Mutating a minibinder against a myosin motor domain-containing protein

The target is a myosin motor domain-containing protein from Gnathostomata.

Target sequence: MSSDAEMAVFGPAAPFLRKPEKERIEAQNRPFDAKNACYCHDPKELYVKGMIKSRESGKVNVDTIGGKSVTVKDDQVFPMNPPKFDKIEDMAMMTHLNEASVLYNLKERYSAWMIYTYSGLFCVTVNPYKWLPVYNSEVVNGYRGKKRQEAPPHIFSISDNAYQFMLTGK

Starting binder sequence: SLYSKLPKDYLDDLGDTIMELYQAVEDNPDDGKLFKQYVDRIYDIQDDRLFNNHTKEETMELFNQ

In silico complex, binder last:
Amino acid sequence: MSSDAEMAVFGPAAPFLRKPEKERIEAQNRPFDAKNACYCHDPKELYVKGMIKSRESGKVNVDTIGGKSVTVKDDQVFPMNPPKFDKIEDMAMMTHLNEASVLYNLKERYSAWMIYTYSGLFCVTVNPYKWLPVYNSEVVNGYRGKKRQEAPPHIFSISDNAYQFMLTGK
Amino acid sequence: SLYSKLPKDYLDDLGDTIMELYQAVEDNPDDGKLFKQYVDRIYDIQDDRLFNNHTKEETMELFNQ
């Protein structure tokens, strides 16, 4: 369970580590059309969300979230995860794990200045090219000794778990 | 353990680095710039030990675990 109060231990870093609780709760309640919701190739944004409106032989007509209607090949459209997976912290937990879902999730997290995302045992980062307040001693100490599921993604979590494994051999 | 699946040289380098970070936090608790340098080292270790030393197939197997 993730609440805004539980993030207080990270001080000013908290907004850069986990999305607001309100956003998570709103996504859980959002209607989702699993049949027609999709990711669609986009020349500028790489992948955008859309709704499949019709199919022809080999072609798909998609209304994209930006208000455009496009016709693309079948292989340019991918199934979307339900909104409860928006900005997911560990991409290995997605129902649909593919290039579109991975890159879209990383883009959305980066846009919110959450630069760390797990993919199984890896911690992926996207370089923010500016200083973020996620490296101070409160953050280092906040991850020390915590299991992966007890804190948001950060390379400190992976590093501490490796250190604990090195000490115990477990 | 989940970490037993990772390369040993990655785990060794990571463990050594985090021990140094913990000492740095003890010695200089306000030096976030120094702690950021340790973050950069950890990512260099990841790039060197996980991505640069594996084929595409090996890397994809790691992501799928």
């Amino acid at each position: 369970m993730s609440s805004d109060a539980e993030m207080a231990v990270f001080g000013p870093a908290a907004p850069f580590l986990r999305k607001p609780e309100k956003e998570r709760i709103e996504a859980q309640n959002r209607p989702f059309d699993a049949k027609n919701a999709c990711y669609c190739h986009d020349p500028k944004e790489l992948y955008v969300k859309g709704m499949i409106k019709s199919r022809e032989s080999g072609k798909v007509n998609v209304d994209t979230i930006g208000g455009k209607s496009v016709t693309v090949k079948d292989d340019q459209v991918f199934p979307m995860n339900p909104p409860k997976f928006d900005k997911i912290e560990d991409m290995a937990m997605m129902t649909h794990l593919n290039e579109a879902s991975v890159l879209y999730n990383l883009k959305e997290r980066y846009s919110a200045w959450m630069i760390y995302t797990y993919s199984g045992l890896f911690c992926v980062t996207v370089n923010p090219y500016k200083w973020l307040p996620v490296y101070n001693s409160e953050v280092v100490n906040g991850y020390r000794g915590k299991k992966r599921q007890e804190a948001p993604p950060h390379i400190f979590s992976i590093s501490d778990n490796a250190y604990q494994f090195m000490l115990t051999g477990k | 353990s989940l970490y037993s699946k990772l390369p040993k040289d990655y785990l060794d380098d990571l463990g050594d680095t985090i021990m140094e970070l913990y000492q740095a936090v003890e010695d200089n608790p306000d030096d976030g710039k120094l702690f950021k340098q340790y973050v950069d080292r950890i990512y260099d270790i990841q790039d060197d030990r996980l991505f640069n030393n594996h084929t595409k197939e090996e890397t994809m197997e790691l992501f799928n675990q």

All structures and binding outcomes described here are computer predictions, not measurements.

1. Binder Y3 lies against target N161, A162 and F165, and binder I18 against target S159 and Y163. What does Y3F + I18A do? Computed binding goes up sharply, and this mutant becomes the working design. Both new residues keep the same partners. Elsewhere, binder F35 gains target V140 and binder I42 gains target I158 and S159, while binder S1, L14 and Y43 lose some contact. A smaller residue at 18 may let the helices settle closer, but neither mutation can be credited alone.

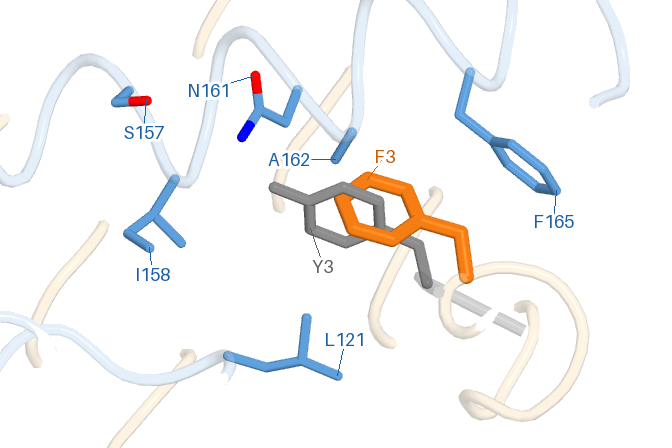
Y3F, with the old side chain gray, the new one orange, and target residues including N161, A162 and F165 blue. Throughout, dashed lines are the polar contacts of just the one model drawn; the text counts only contacts that most of the models share.

2. In the binder's first helix, Y22 touches target V140, R144 and Y163 and hydrogen-bonds to target D160. How does Y22L fare? Predicted affinity is lower, so the working design stands. The binder adopts a different pose, with leucine against target V140, F156 and S159. Leucine lacks tyrosine's reach and its hydroxyl for bonding to D160, which probably explains the loss.

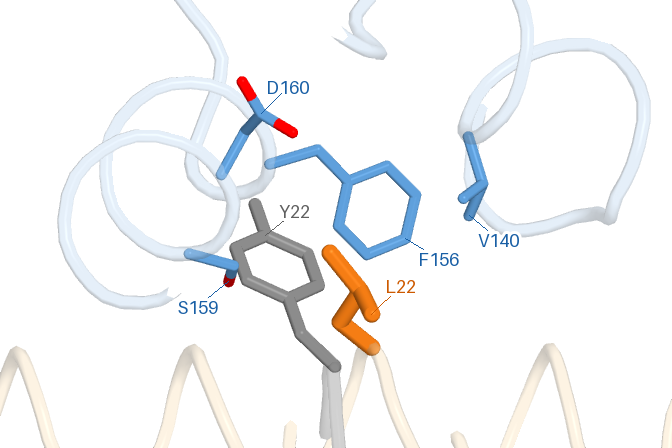
Y22L with target V140, F156, S159 and D160.

3. What if Y22K + I42D replaces that tyrosine along with second-helix I42, which rests on target I155, I158 and S159? The pair is predicted to be very damaging and is dropped. No reliable bound arrangement emerges. Losing the aromatic ring and putting a charge beside the target's isoleucines are both plausible causes.

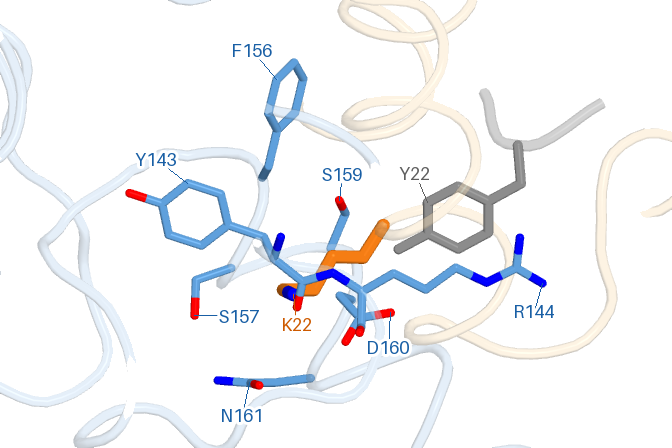
Y22K among target residues including R144, F156 and D160.

4. Binder Q46, in the second helix, touches target F122 and hydrogen-bonds to the backbone of target C123. Where does Y22L + Q46E lead? Computed binding falls steeply, and the mutant is set aside. The binder's placement becomes uncertain. Since Y22L alone costs less, Q46E probably adds harm, perhaps because glutamate cannot donate a hydrogen bond as glutamine does.

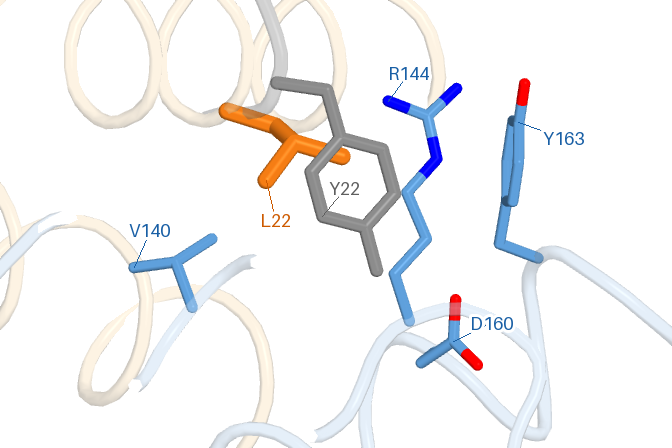
Y22L with target V140, R144, D160 and Y163.

5. Binder A18 faces target S159 and Y163 from the first helix. What is the effect of A18F? It is expected to hurt badly, so alanine stays. The prediction settles on no dependable complex, and the likely reason is that a phenyl ring needs more room than this spot offers.

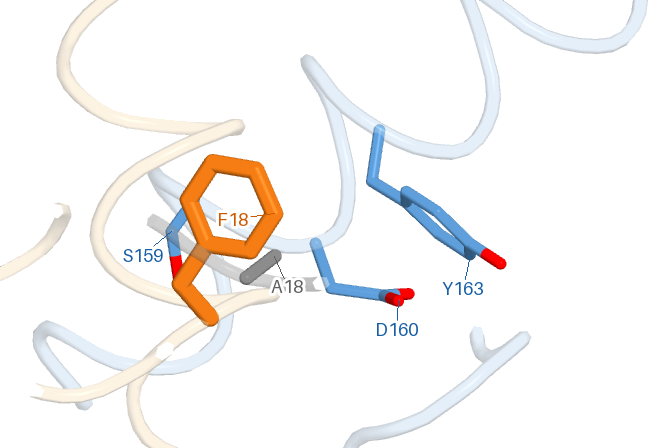
A18F with target S159, D160 and Y163.

6. First-helix V25 contacts target S137 and V140, while binder Q46 bonds to the backbone of target C123. How does V25L + Q46I compare? Predicted affinity is much lower, and neither mutation is kept. The binder shifts: L25 retains only target S137, and I46 moves to target I155 and I158. Binder F63 finds new partners, but the backbone of binder P29 loses its hydrogen bond to target S137. The lost bonds to C123 and S137 may be what holds the binder in register.

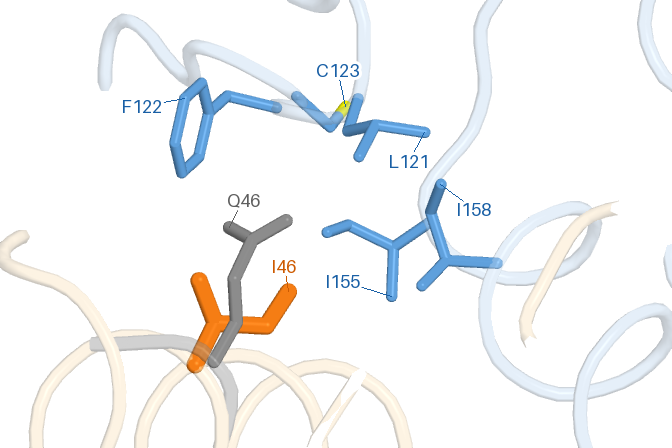
Q46I with target F122, C123, I155 and I158.

7. Second-helix Y43 leans on T125, in a strand of the target. What happens with Y43Q? Computed binding goes up, and the mutation joins the working design. Glutamine hydrogen-bonds to T125, although binder F35 and I42 lose touch with target V140 and I158, respectively. A flexible amide seems to suit the threonine hydroxyl better than a bulky ring does.

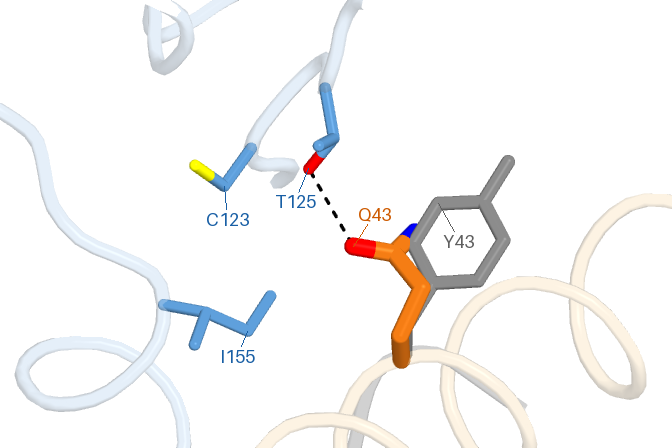
Y43Q with target C123, T125 and I155.

8. In the first helix, binder L11 touches target F165, and binder A18 meets target S159 and Y163. What comes of L11F + A18L? Predicted affinity drops a long way, leaving the working design as it is. The binder cannot be placed with confidence. Crowding at 18 would agree with the A18F result, though the larger residue at 11 may contribute.

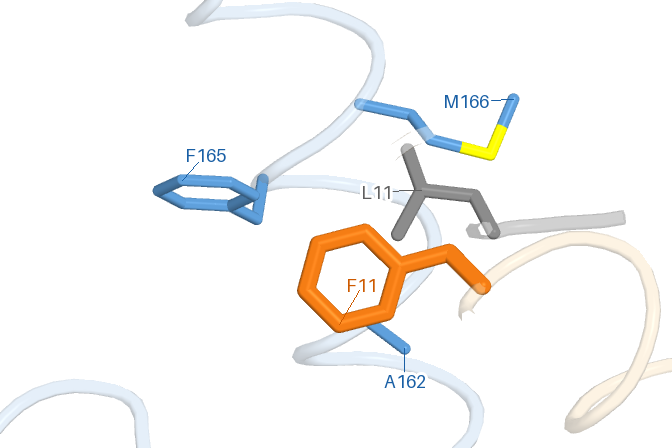
L11F with target A162, F165 and M166.

9. On the same helix, D12 only grazes target M166, whereas L14 sits against target I158 and A162. Does D12I + L14A help or hurt? It is expected to hurt severely and is not carried forward. There is no trustworthy structure to inspect. Trimming L14 probably removes useful hydrophobic packing, but an effect of D12I cannot be excluded.

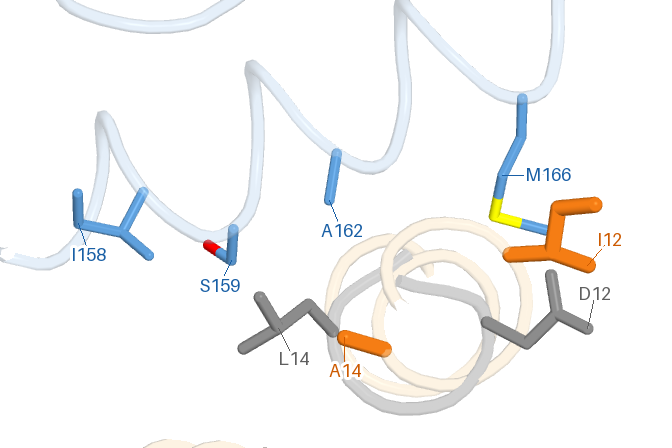
D12I + L14A with target I158, S159, A162 and M166.

10. Binder N64, in the third helix, has no lasting contact with the target. What does N64K change? Computed binding stays about level, and asparagine remains. The lysine reaches target L97, while binder F35 loses target Y135. The new contact may be too peripheral to matter.

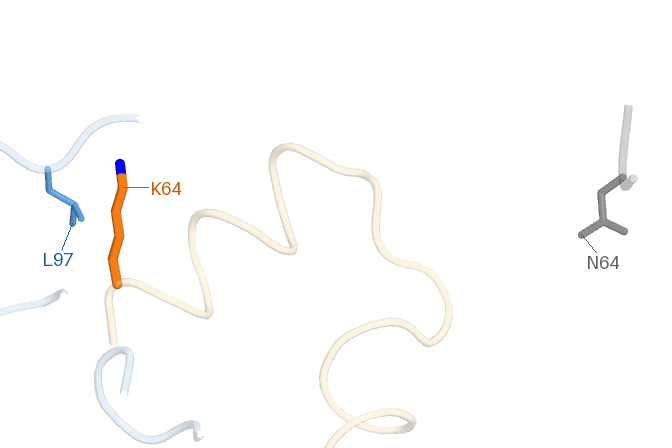
N64K with target L97.

11. Second-helix K36 lies along target W131 and Y135, and binder Y22 still bonds to target D160. How does Y22L + K36M turn out? It is predicted to be highly damaging and is discarded. No clear binding mode is found. Methionine evidently fails to make up for the missing tyrosine, and losing a lysine beside aromatic rings may carry its own cost.

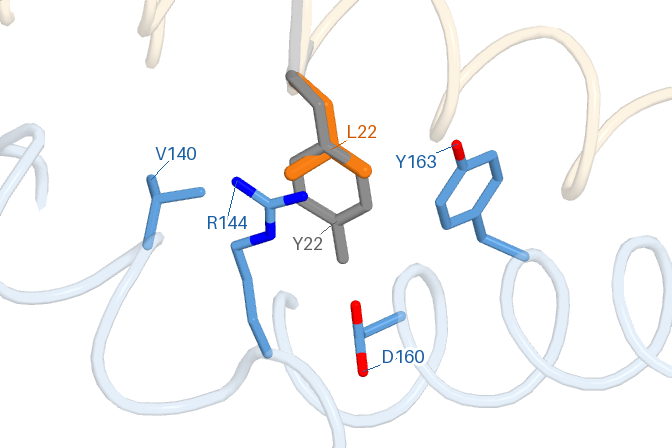
Y22L beside target V140, R144, D160 and Y163.

12. What about L11Y + Y22Q, which alters the binder residues facing target F165 and D160, respectively? Computed binding goes far down, so the working design is unchanged. The modelled complex is too uncertain to give contacts. Glutamine can form hydrogen bonds but probably cannot replace the ring's packing against target V140, R144 and Y163. Tyrosine at 11 may also fit poorly.

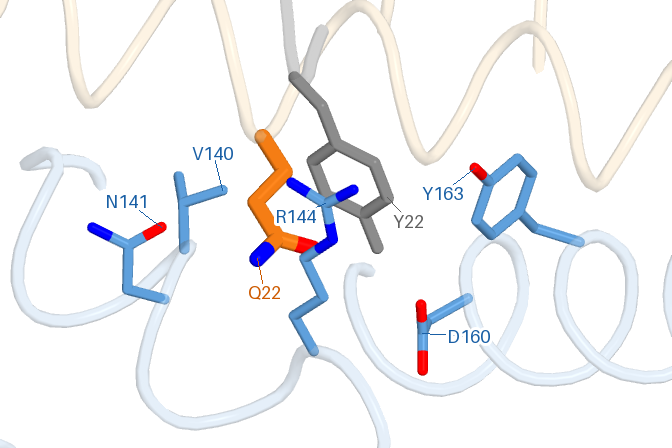
Y22Q with target V140, R144, D160 and Y163.

13. In the binder's opening loop, F3 touches target L121, N161, A162 and F165, while second-helix V39 meets target Y135, I155 and F156. What follows from F3Y + V39A? The pair is predicted to be advantageous and enters the working design. The restored tyrosine gives up A162 but hydrogen-bonds to N161, and alanine keeps Y135 and F156. Binder F35, I42 and Q43 pick up target V140, I158 and I155, respectively. The added bond, closer seating of the second helix, or both could account for the gain.

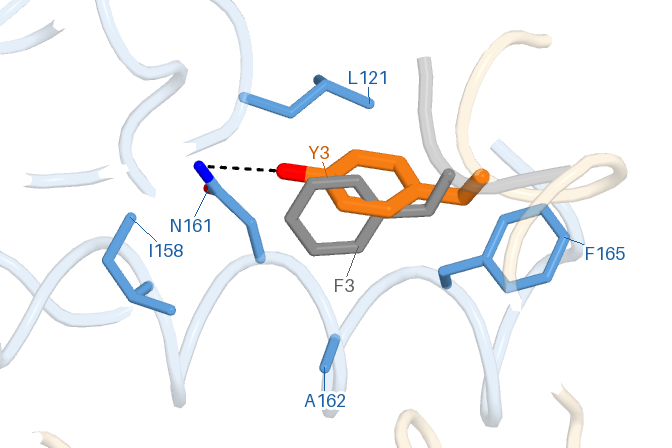
F3Y with target L121, N161, A162 and F165.

14. Binder L2, in the opening loop, touches target L121, and binder N64 now brushes target L97 and S119. How does L2P + N64K do? Predicted affinity hardly moves, and neither mutation is adopted. Proline keeps the L121 contact and lysine finds no steady partner, so the interface appears little altered.

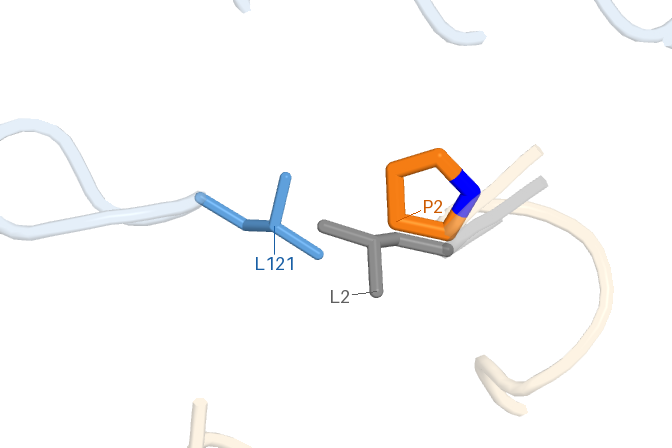
L2P with target L121.

15. What does L2P do alone, next to target L121? It is predicted to be tolerated, with no clear gain, so leucine stays. Proline again rests on L121, and its constrained backbone is probably easy to accommodate so near the end of the chain.

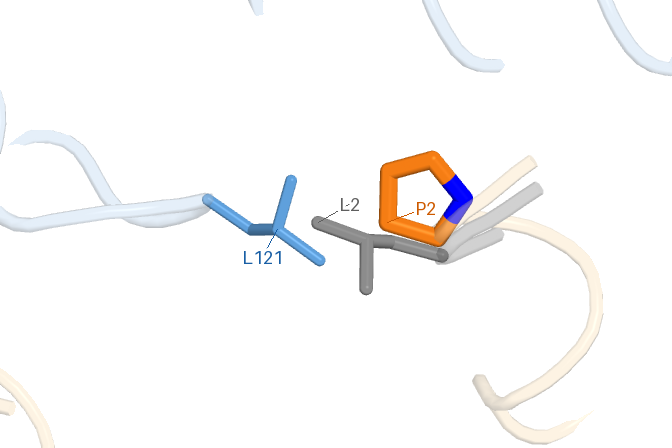
L2P beside target L121.

16. And N64K alone, given the asparagine's faint contact with target L97 and S119? Computed binding is essentially unchanged, and the mutation is left out. The lysine makes no persistent contact, suggesting that this position contributes little.

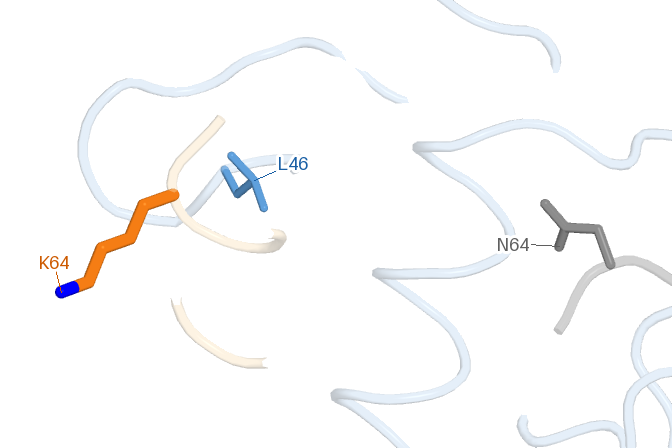
N64K with target L46.

17. Second-helix R49 has no regular partner on the target. What is the result of R49Y? Predicted affinity is about the same, and arginine is retained. The tyrosine does meet target F122, but that added contact brings no evident benefit, and the contacts do not show why.

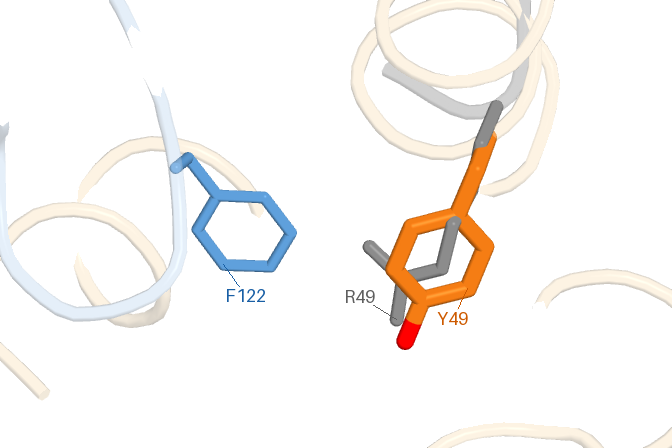
R49Y with target F122.

18. How does L2P + R49Y behave, changing both the leucine at target L121 and the unengaged arginine? The combination is expected neither to help nor to hurt, and is not taken up. Proline touches target L121 and tyrosine touches target F122, as they do separately, so the sites seem independent.

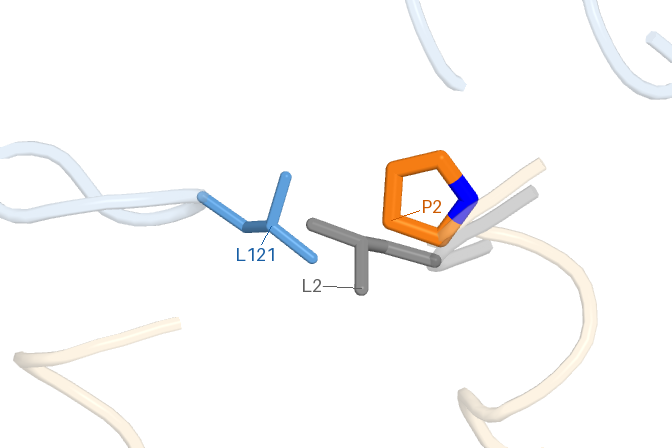
L2P next to target L121.

19. Binder I42 contacts target I155, I158 and S159, while binder N64 skims target L97 and S119. What does I42L + N64K bring? It is predicted to be tolerated without improvement, so the working design stands. Leucine trades target I158 for F156, and lysine remains unengaged. Binder L14 and Q43 lose target I158 and I155, respectively. A hydrophobic side chain of similar size apparently serves about equally well at 42.

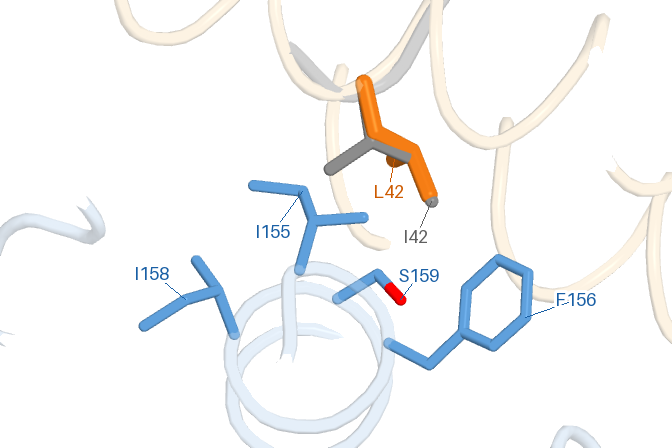
I42L with target I155, F156, I158 and S159.

The best design overall is mutant 13. It differs from the start by I18A + V39A + Y43Q, with much higher predicted affinity and a confidently modelled interface.

Final sequence: SLYSKLPKDYLDDLGDTAMELYQAVEDNPDDGKLFKQYADRIQDIQDDRLFNNHTKEETMELFNQ

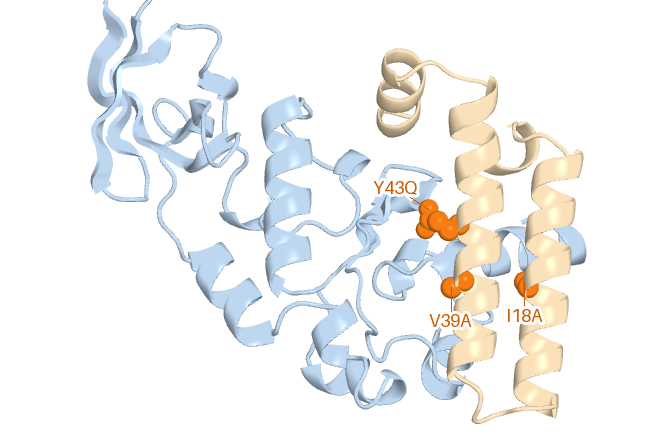
The final complex, with the target pale blue, the binder pale orange, and the side chains changed by I18A + V39A + Y43Q as orange spheres.

The predictions favor a binder that covers the target's helical stretch from I155 to F165 with hydrophobic side chains, supplied here by L11, L14, L21 and either isoleucine or leucine at 42. They also favor a small residue at binder position 18, facing target S159 and Y163. Alanine fits at 39 too, although its own contribution is not isolated.

Around this packing, the favored design places hydrogen bonds: binder Y22 to target D160, binder Q46 to the backbone of target C123, binder Q43 to target T125, and binder Y3 to target N161. The predictions argue against replacing Y22 or putting bulk at 18. On the weaker evidence of paired mutations, they also discourage replacing Q46, shortening L14, and placing an aromatic ring at 11 or a charge at 42. Binder positions 2, 49 and 64 accept the mutations tried, with little effect on computed binding.